Side-chain changes in a minibinder against farnesyl pyrophosphate synthase

The surface covered by this binder was a mostly helical patch of farnesyl pyrophosphate synthase from Nematocera, mixing aromatic and aliphatic side chains with several charged ones. The binder was an 82-residue miniprotein that met the patch with an N-terminal loop and two helices. Every structure and outcome here is a computed prediction, with no affinity measurement behind it.

Target sequence, possibly one domain of the enzyme: MEQYKTIAIHKTGSGYYLTIASALHLAGYTSPEIFQQAKEILLDIGLFFQIQDDFIDCFGDPKLTGKIGTDIKDGKCTWLSVTCVQRATDAQKEIMREYFGKDDTKAVARVKQLYEELCLPDIYATYEEEFSKRIKRQIDQISQKIPGKIFLFILDKIFKRNL

Starting binder: MRPLDLNKEEKEKLIAYGKRAIILLLIKIEEAKKEGKSEEEIEELKLDIDGVKRFLYKTVGLTKEEIEKLKKEAKEIVEKLN

Here is the predicted structure of the unmutated complex.
């Protein structure tokens, strides 16, 4: 899990931080404390965006997402596959070894069934709720020092992209 | 990965911020080379540019062609500063 998070922060979170930090520089902010607080917020938002994308690939409605998920058949390292392996029994790990990463609809369905048996949708929902509470508190704190609307704007768009 | 649902003004702002971030990173790479920074430090800055490009592609919804044009413009700006 920690390796997955490190990769997701590098792939997704750093782009969020670097882009918005350029806007803060342009607006004339220079305080190291403001940039460190903004970094923590934006890296966490980017991580959530990636975890949400991984979840939606498997459990999102294709009619709403505009595509059919491919992460299971492609054998991708995702929040779902990593969480599955962390929680799986030896017998459940055998199911992953047999069916994960195969371009076969029955094999993909079996892996998705295993994710459901491990309650991964419930684990995701708990993570989303905890993230929402944590990130809103952090935005409230930084909003005493800078206009927090840009963070709230990004957060609102992320939560609405699949509603 | 689906991009955010952005109106025209919102998209233009994020594109401008992304372009500025790439310009600043290119300047940092030039400074790092002059100061004799390690190849690893320079590579990390290049990876940071890739992070911004990925944000523009995945989150903002630019095409790969639009991102390459934006990076070319950024490089031209940095070259004029030399």

Each variant was made from, and compared with, the best design up to that point, which I call the baseline.

1. My guess from the prediction is that changing binder glutamate 10 to aspartate weakened binding. Glu10, on the first helix, had rested against target Phe153 and formed a salt bridge with target Lys157. Aspartate keeps the charge but is one methylene shorter, so it may have struggled to serve both partners. The variant could not be placed reliably on the target, leaving its contacts unknown.

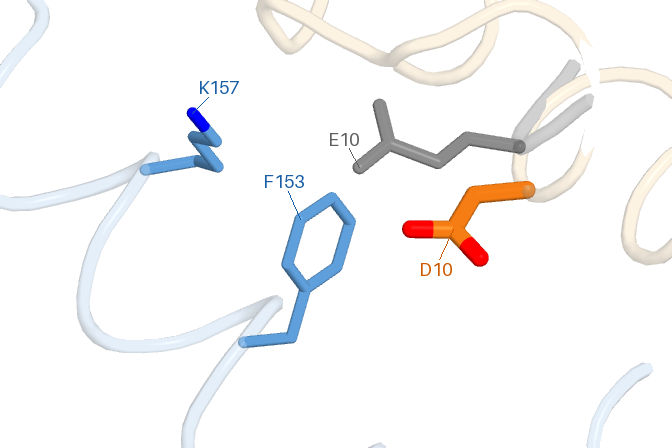
Glutamate 10 to aspartate near target Phe153 and Lys157, with the old side chain gray, the new one orange and the target's residues blue. In every panel, a dashed line is a polar contact in that particular model; only those that persist from model to model count as bonds in the text.

2. With glutamate 10 changed to isoleucine, predicted affinity fell. Ile10 still lay against target Phe153 and also met Lys149, but it had no charge to offer Lys157. The binder shifted: its Asn7 and Leu14 reached target Phe153 and its Tyr17 reached Leu26, while Met1 lost target Phe49 and Asp53, and Arg2 lost a hydrogen bond to target Leu64. The new packing apparently did not repay those losses.

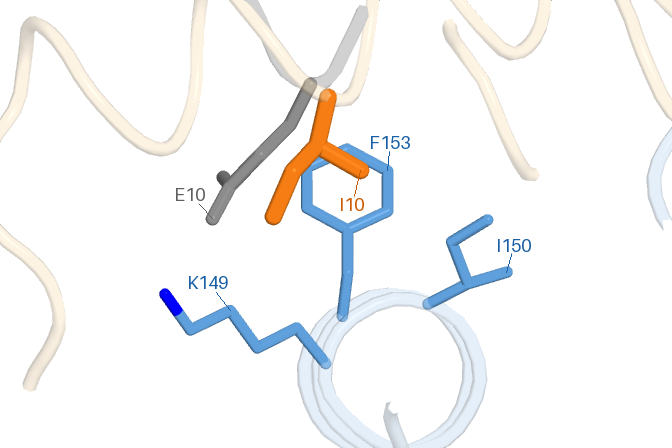
Glutamate 10 to isoleucine with target Lys149, Ile150 and Phe153, the old binder superimposed on the new pose.

3. The alanine 21 to leucine variant was predicted to engage the target far less strongly than the baseline did. Ala21, on the first helix, had only grazed target Leu18, Thr19 and Ser22. Light contact does not necessarily mean spare room, and I suspect leucine was too bulky here, though no trustworthy complex emerged to show a clash.

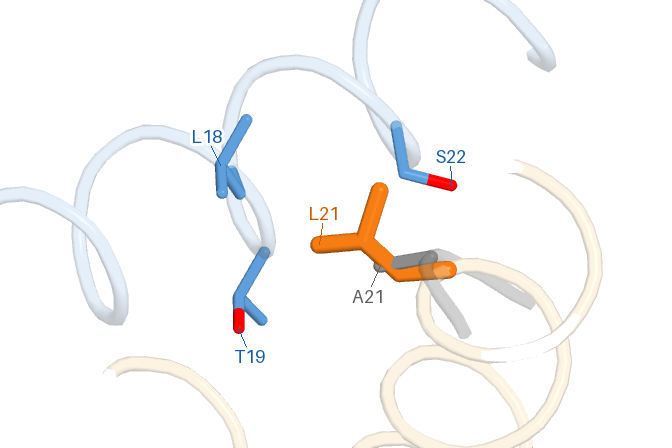
Alanine 21 to leucine beside target Leu18, Thr19 and Ser22.

4. In the modelled complex, leucine 4 to methionine was a strongly affinity-reducing change. Leu4, in the N-terminal loop, had nestled against target Lys157 and Ile158. Methionine is also hydrophobic, but its unbranched, flexible chain may have braced the loop less well. With the variant's position uncertain, the contacts did not explain so large a drop.

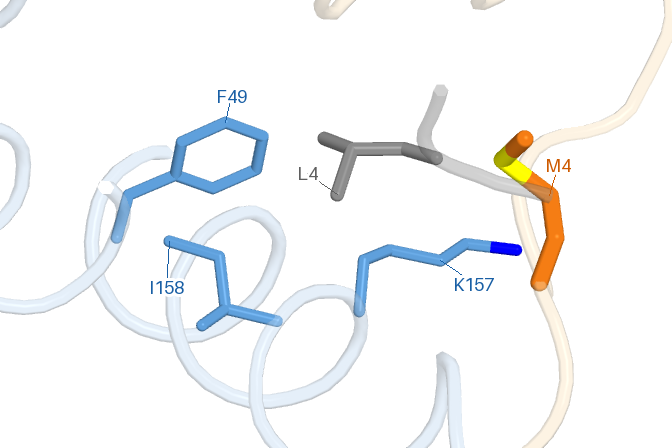
Leucine 4 to methionine with target Phe49, Lys157 and Ile158, the variant overlaid on the earlier pose.

5. The leucine 14 to threonine variant was a much weaker predicted binder than the baseline. Leu14, on the first helix, had just brushed target Thr19 and Ile20, and the variant gave no dependable binding mode. Such slight contacts hardly account for the result. Threonine is more polar and a poorer helix former, so the cost may have been partly to the binder's own structure.

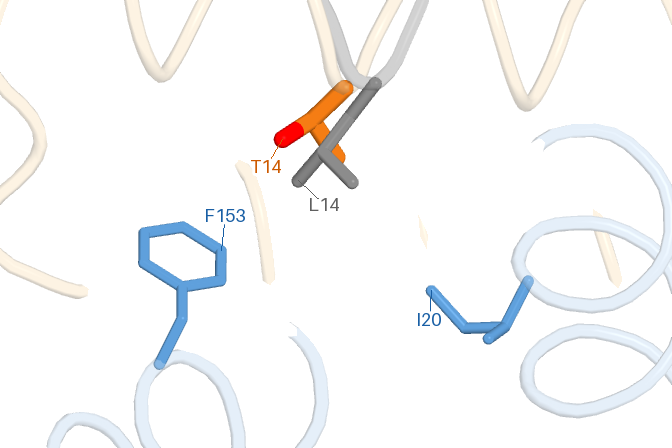
Leucine 14 to threonine near target Ile20 and Phe153.

6. Changing leucine 14 to lysine together with valine 52 to serine greatly weakened binding, going by the prediction. Leu14 had lain at the edge of target Thr19 and Ile20, and Val52, on the second helix, had pressed on target Leu18. Both changes put polar groups where hydrocarbon had been, which plausibly suited neither site. No credible pose resulted, and the blame could not be divided between them.

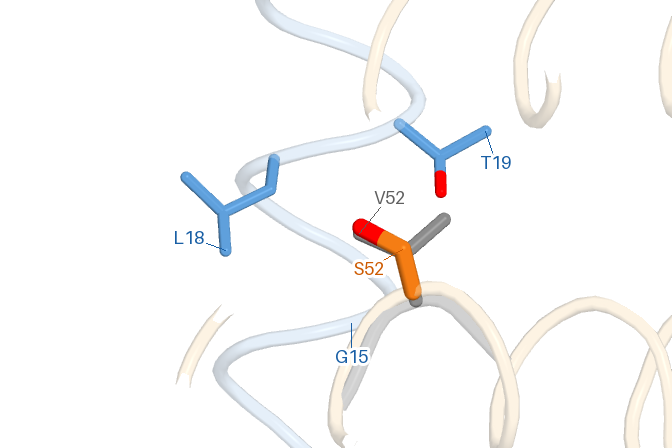
Valine 52 to serine with target Gly15, Leu18 and Thr19, the variant overlaid on the earlier pose.

7. When valine 52 alone was changed to alanine, computed affinity dropped sharply. Alanine stays nonpolar and favors helices, but it lacks the two methyl groups valine could present to target Leu18. The complex was too uncertain to inspect. My inference is that this spot needed hydrophobic bulk, which serine had also lacked.

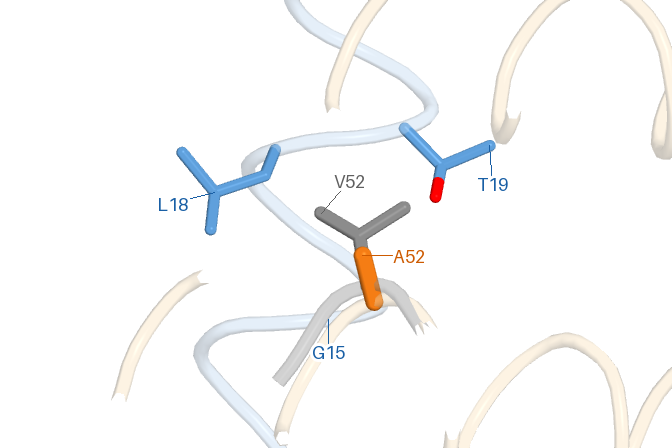
Valine 52 to alanine beside target Gly15, Leu18 and Thr19.

8. The variant combining arginine 20 to valine with threonine 59 to serine was predicted to hold the target less strongly than the baseline did. Arg20, on the first helix, had hydrogen bonded to the backbone of target Ser22 and leaned on Ser22 and Leu26. Thr59, on the second, had both touched and hydrogen bonded to target Tyr16. Valine cannot supply that side-chain hydrogen bond and serine has less surface for packing, so either could have contributed. The variant had no reliable placement.

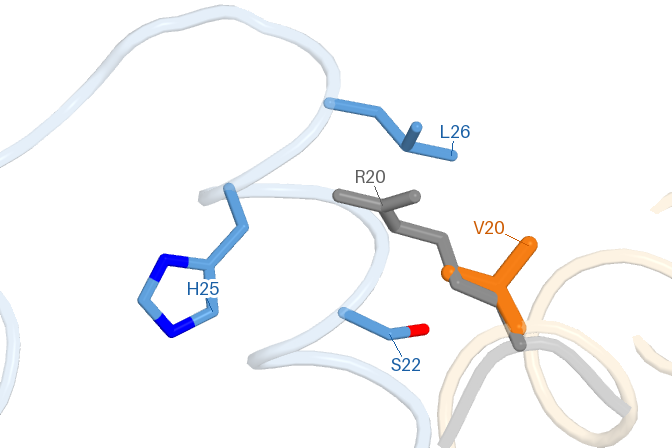
Arginine 20 to valine near target Ser22, His25 and Leu26.

9. For the modelled complex, arginine 2 to histidine was an affinity-enhancing change. Arg2, in the N-terminal loop, had hydrogen bonded to the backbones of target Leu64 and Arg161 and lain along Leu64 and Thr65. His2 gave up Leu64 but packed against target Asp53, Ile56 and Thr65, with its own backbone hydrogen bonding to Asp53 and Arg161. Binder Met1 lost target Phe49 and Asp53, while binder Thr59 picked up Phe49. The compact ring probably let the loop settle more snugly, and this variant became the baseline.

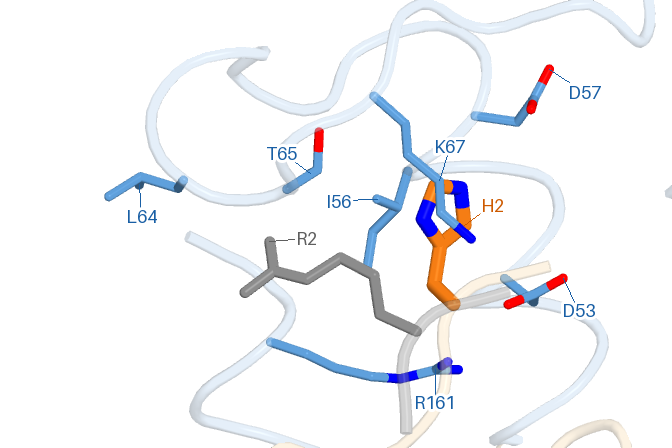
Arginine 2 to histidine among target Asp53, Ile56, Asp57, Leu64, Thr65, Lys67 and Arg161.

10. The threonine 59 to serine variant was a weaker binder than the new baseline in the prediction. Ser59 kept the hydrogen bond to target Tyr16 but lost the packing against Tyr16 and Phe49, although binder Met1 regained Phe49. This suggests that threonine's methyl group mattered beside the two aromatic rings, and that a hydroxyl alone was not enough.

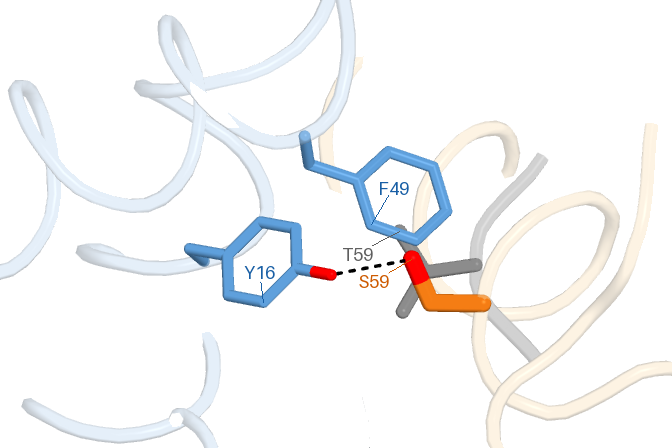
Threonine 59 to serine beside target Tyr16 and Phe49.

11. My reading of the prediction is that arginine 20 to valine, on its own, weakened binding severely. No convincing pose was found. Valine is short and has no side-chain donor, so it presumably could neither bond to the backbone of target Ser22 nor stretch along Leu26. The drop was larger than for the pair in variant 8, but the baselines differed, so this did not show that Ser59 had compensated.

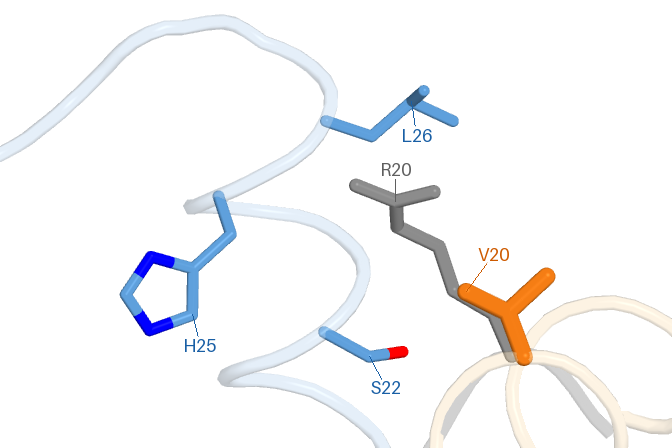
Arginine 20 to valine with target Ser22, His25 and Leu26, the variant overlaid on the earlier pose.

12. With arginine 54 changed to glutamate, predicted affinity fell steeply. Arg54, on the second helix, had lain against target Lys11 and hydrogen bonded to its backbone. An acid next to a lysine might look attractive, but glutamate cannot donate to a backbone carbonyl as arginine can. Losing that bond is a plausible cause, although the variant's own contacts could not be determined.

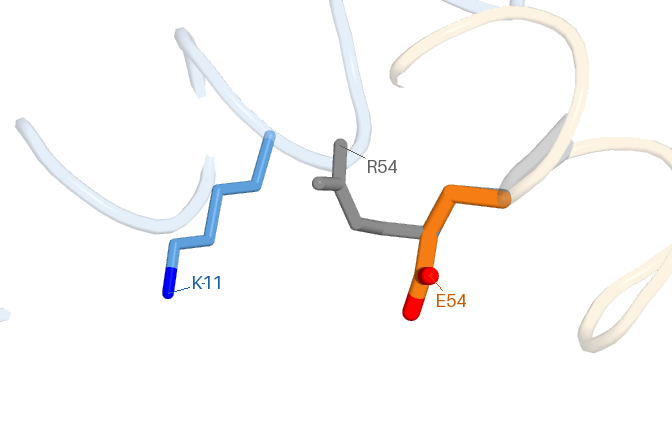
Arginine 54 to glutamate near target Lys11, the variant overlaid on the earlier pose.

13. The variant carrying methionine 1 to serine and glycine 51 to alanine was computed to engage the target more strongly than the baseline did. Ser1 kept the backbone hydrogen bond that Met1 made with target Lys67. On the second helix, Gly51 had scarcely reached target Lys11, Ser14 and Gly15, whereas Ala51 packed against Ser14. A methyl group could fill a small gap and steady the helix, but neither change was tested alone, so the credit belongs to the pair. Both were carried forward in the new baseline.

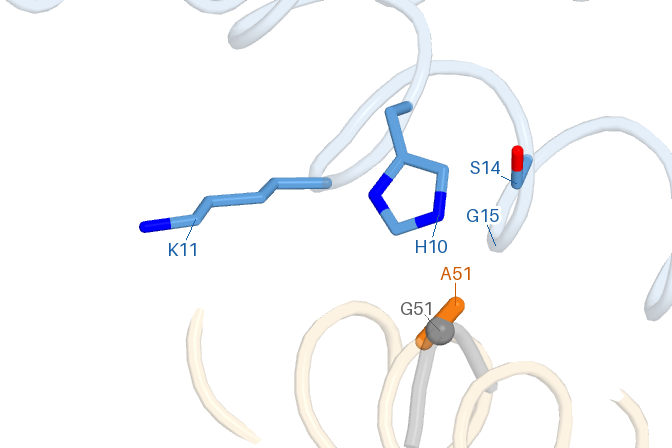
Glycine 51 to alanine beside target His10, Lys11, Ser14 and Gly15.

14. Glutamate 10 to serine was a strongly affinity-reducing change in the modelled complex. Ser10 still touched target Phe153, but the salt bridge to Lys157 was gone and the binder moved. Its Leu14 gained target Ile150 and Phe153, and its Lys58 gained Phe49. Meanwhile Ser1 lost its bond to target Lys67, and His2 lost both its bond to Asp53 and its contact with Thr65. As with isoleucine, losing the salt bridge seemed to unsettle the N-terminal loop.

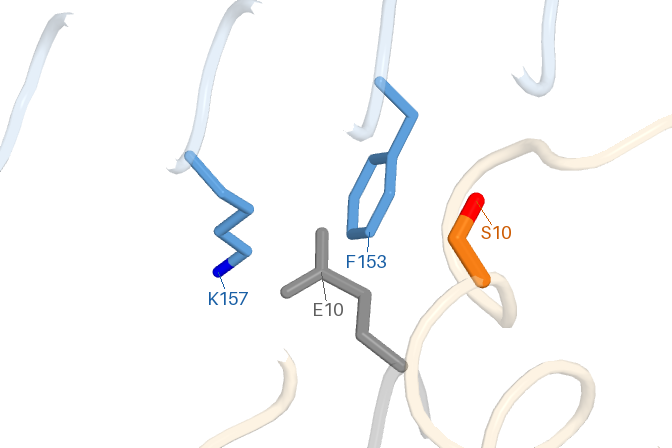
Glutamate 10 to serine near target Phe153 and Lys157.

15. The alanine 51 to aspartate variant was predicted to be a far weaker binder than the baseline. Ala51 had fitted against target Ser14, where the two helices came close. A larger, charged group would probably be crowded and partly stripped of water there, though the variant gave no firm pose to confirm it.

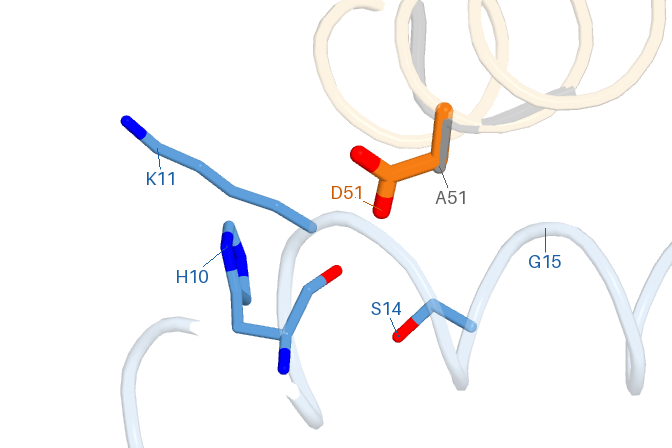
Alanine 51 to aspartate with target His10, Lys11, Ser14 and Gly15, the variant overlaid on the earlier pose.

16. I would expect from the prediction that tyrosine 17 to lysine plus arginine 54 to tyrosine weakened binding greatly. Tyr17, on the first helix, had covered target Thr19 and Ala23 and bonded through its backbone to Ser22, while Arg54 had held the backbone of target Lys11. Lysine lacks the broad ring, and tyrosine lacks arginine's flexible reach. The variant could not be positioned with confidence, and either change or both may have been responsible.

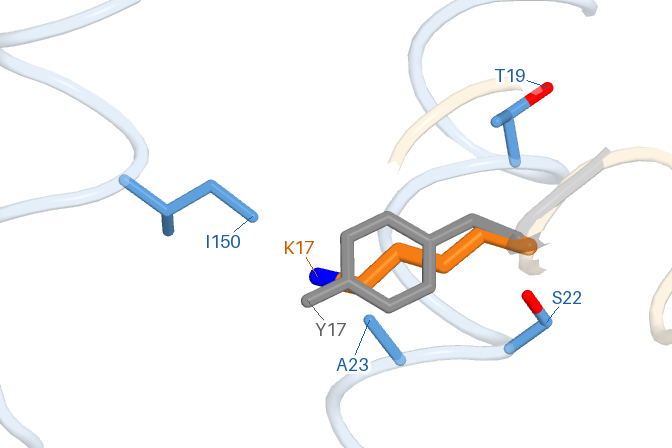
Tyrosine 17 to lysine with target Thr19, Ser22, Ala23 and Ile150, the variant overlaid on the earlier pose.

17. When glutamate 10 was changed to aspartate in the current baseline, computed affinity fell a long way. Asp10 stayed on target Phe153 but paired with Lys149 instead of Lys157, and the pose shifted. Binder Leu14 gained target Ile150 and Phe153, and binder Tyr17 gained Ile150, but Ser1 and His2 lost the same contacts as in variant 14. Charge alone seemed insufficient, with glutamate's length needed to reach Lys157 while the loop stayed seated.

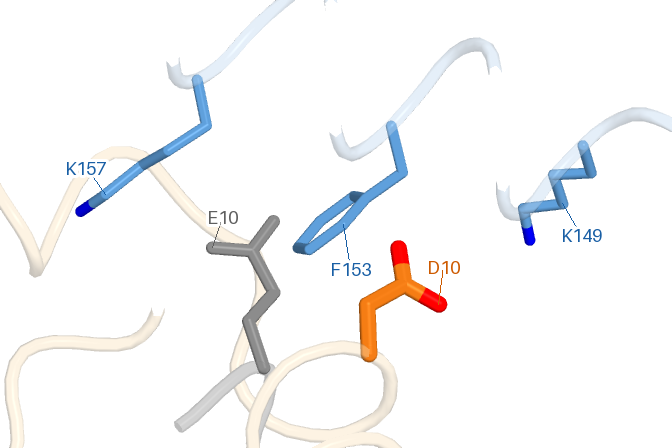
Glutamate 10 to aspartate near target Lys149, Phe153 and Lys157.

The best design overall was variant 13, carrying arginine 2 to histidine, methionine 1 to serine and glycine 51 to alanine. It was predicted to bind far better than the starting design, and its interface was modelled with confidence.

Final binder: SHPLDLNKEEKEKLIAYGKRAIILLLIKIEEAKKEGKSEEEIEELKLDIDAVKRFLYKTVGLTKEEIEKLKKEAKEIVEKLN

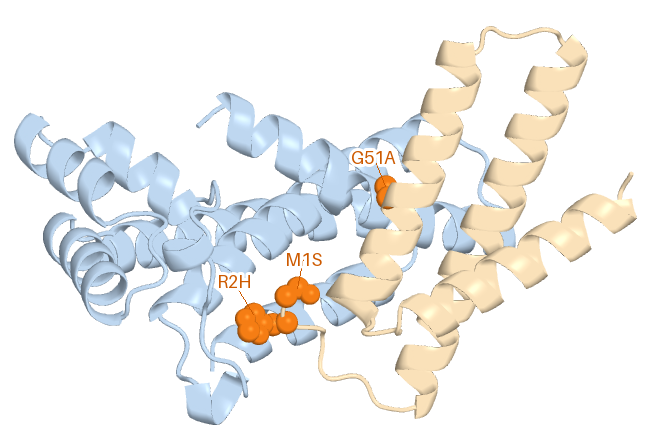
The whole final complex, with the target pale blue, the binder pale orange and the side chains that differ from the start as orange spheres.

Taken together, the predictions favored a binder whose N-terminal loop stayed seated through backbone hydrogen bonds to target Lys67, Asp53, Arg161 and Lys157. That loop did best with histidine at position 2, against target Ile56, Thr65 and Lys67, and leucine at 4, against Lys157, Ile158 and Arg161. On the first helix, they favored glutamate at 10 for target Phe153 and Lys157, leucine at 14, a small residue at 21, and arginine at 20 for target Ser22, His25 and Leu26. Tyr17 covered target Thr19 and Ala23, though it was never changed alone.

On the second helix, the favored residues were alanine at 51 against target Ser14 (gained together with Ser1), valine at 52 against Leu18, arginine at 54 for the Lys11 backbone, and threonine at 59 beside Tyr16. Binder Asp48 and Phe55 also contacted this target helix but went untested. The predictions argued against shortening or neutralizing Glu10, replacing either contact arginine at 20 or 54, trimming nonpolar bulk from 14, 52 or 59, and putting bulk at 21 or an acid at 51.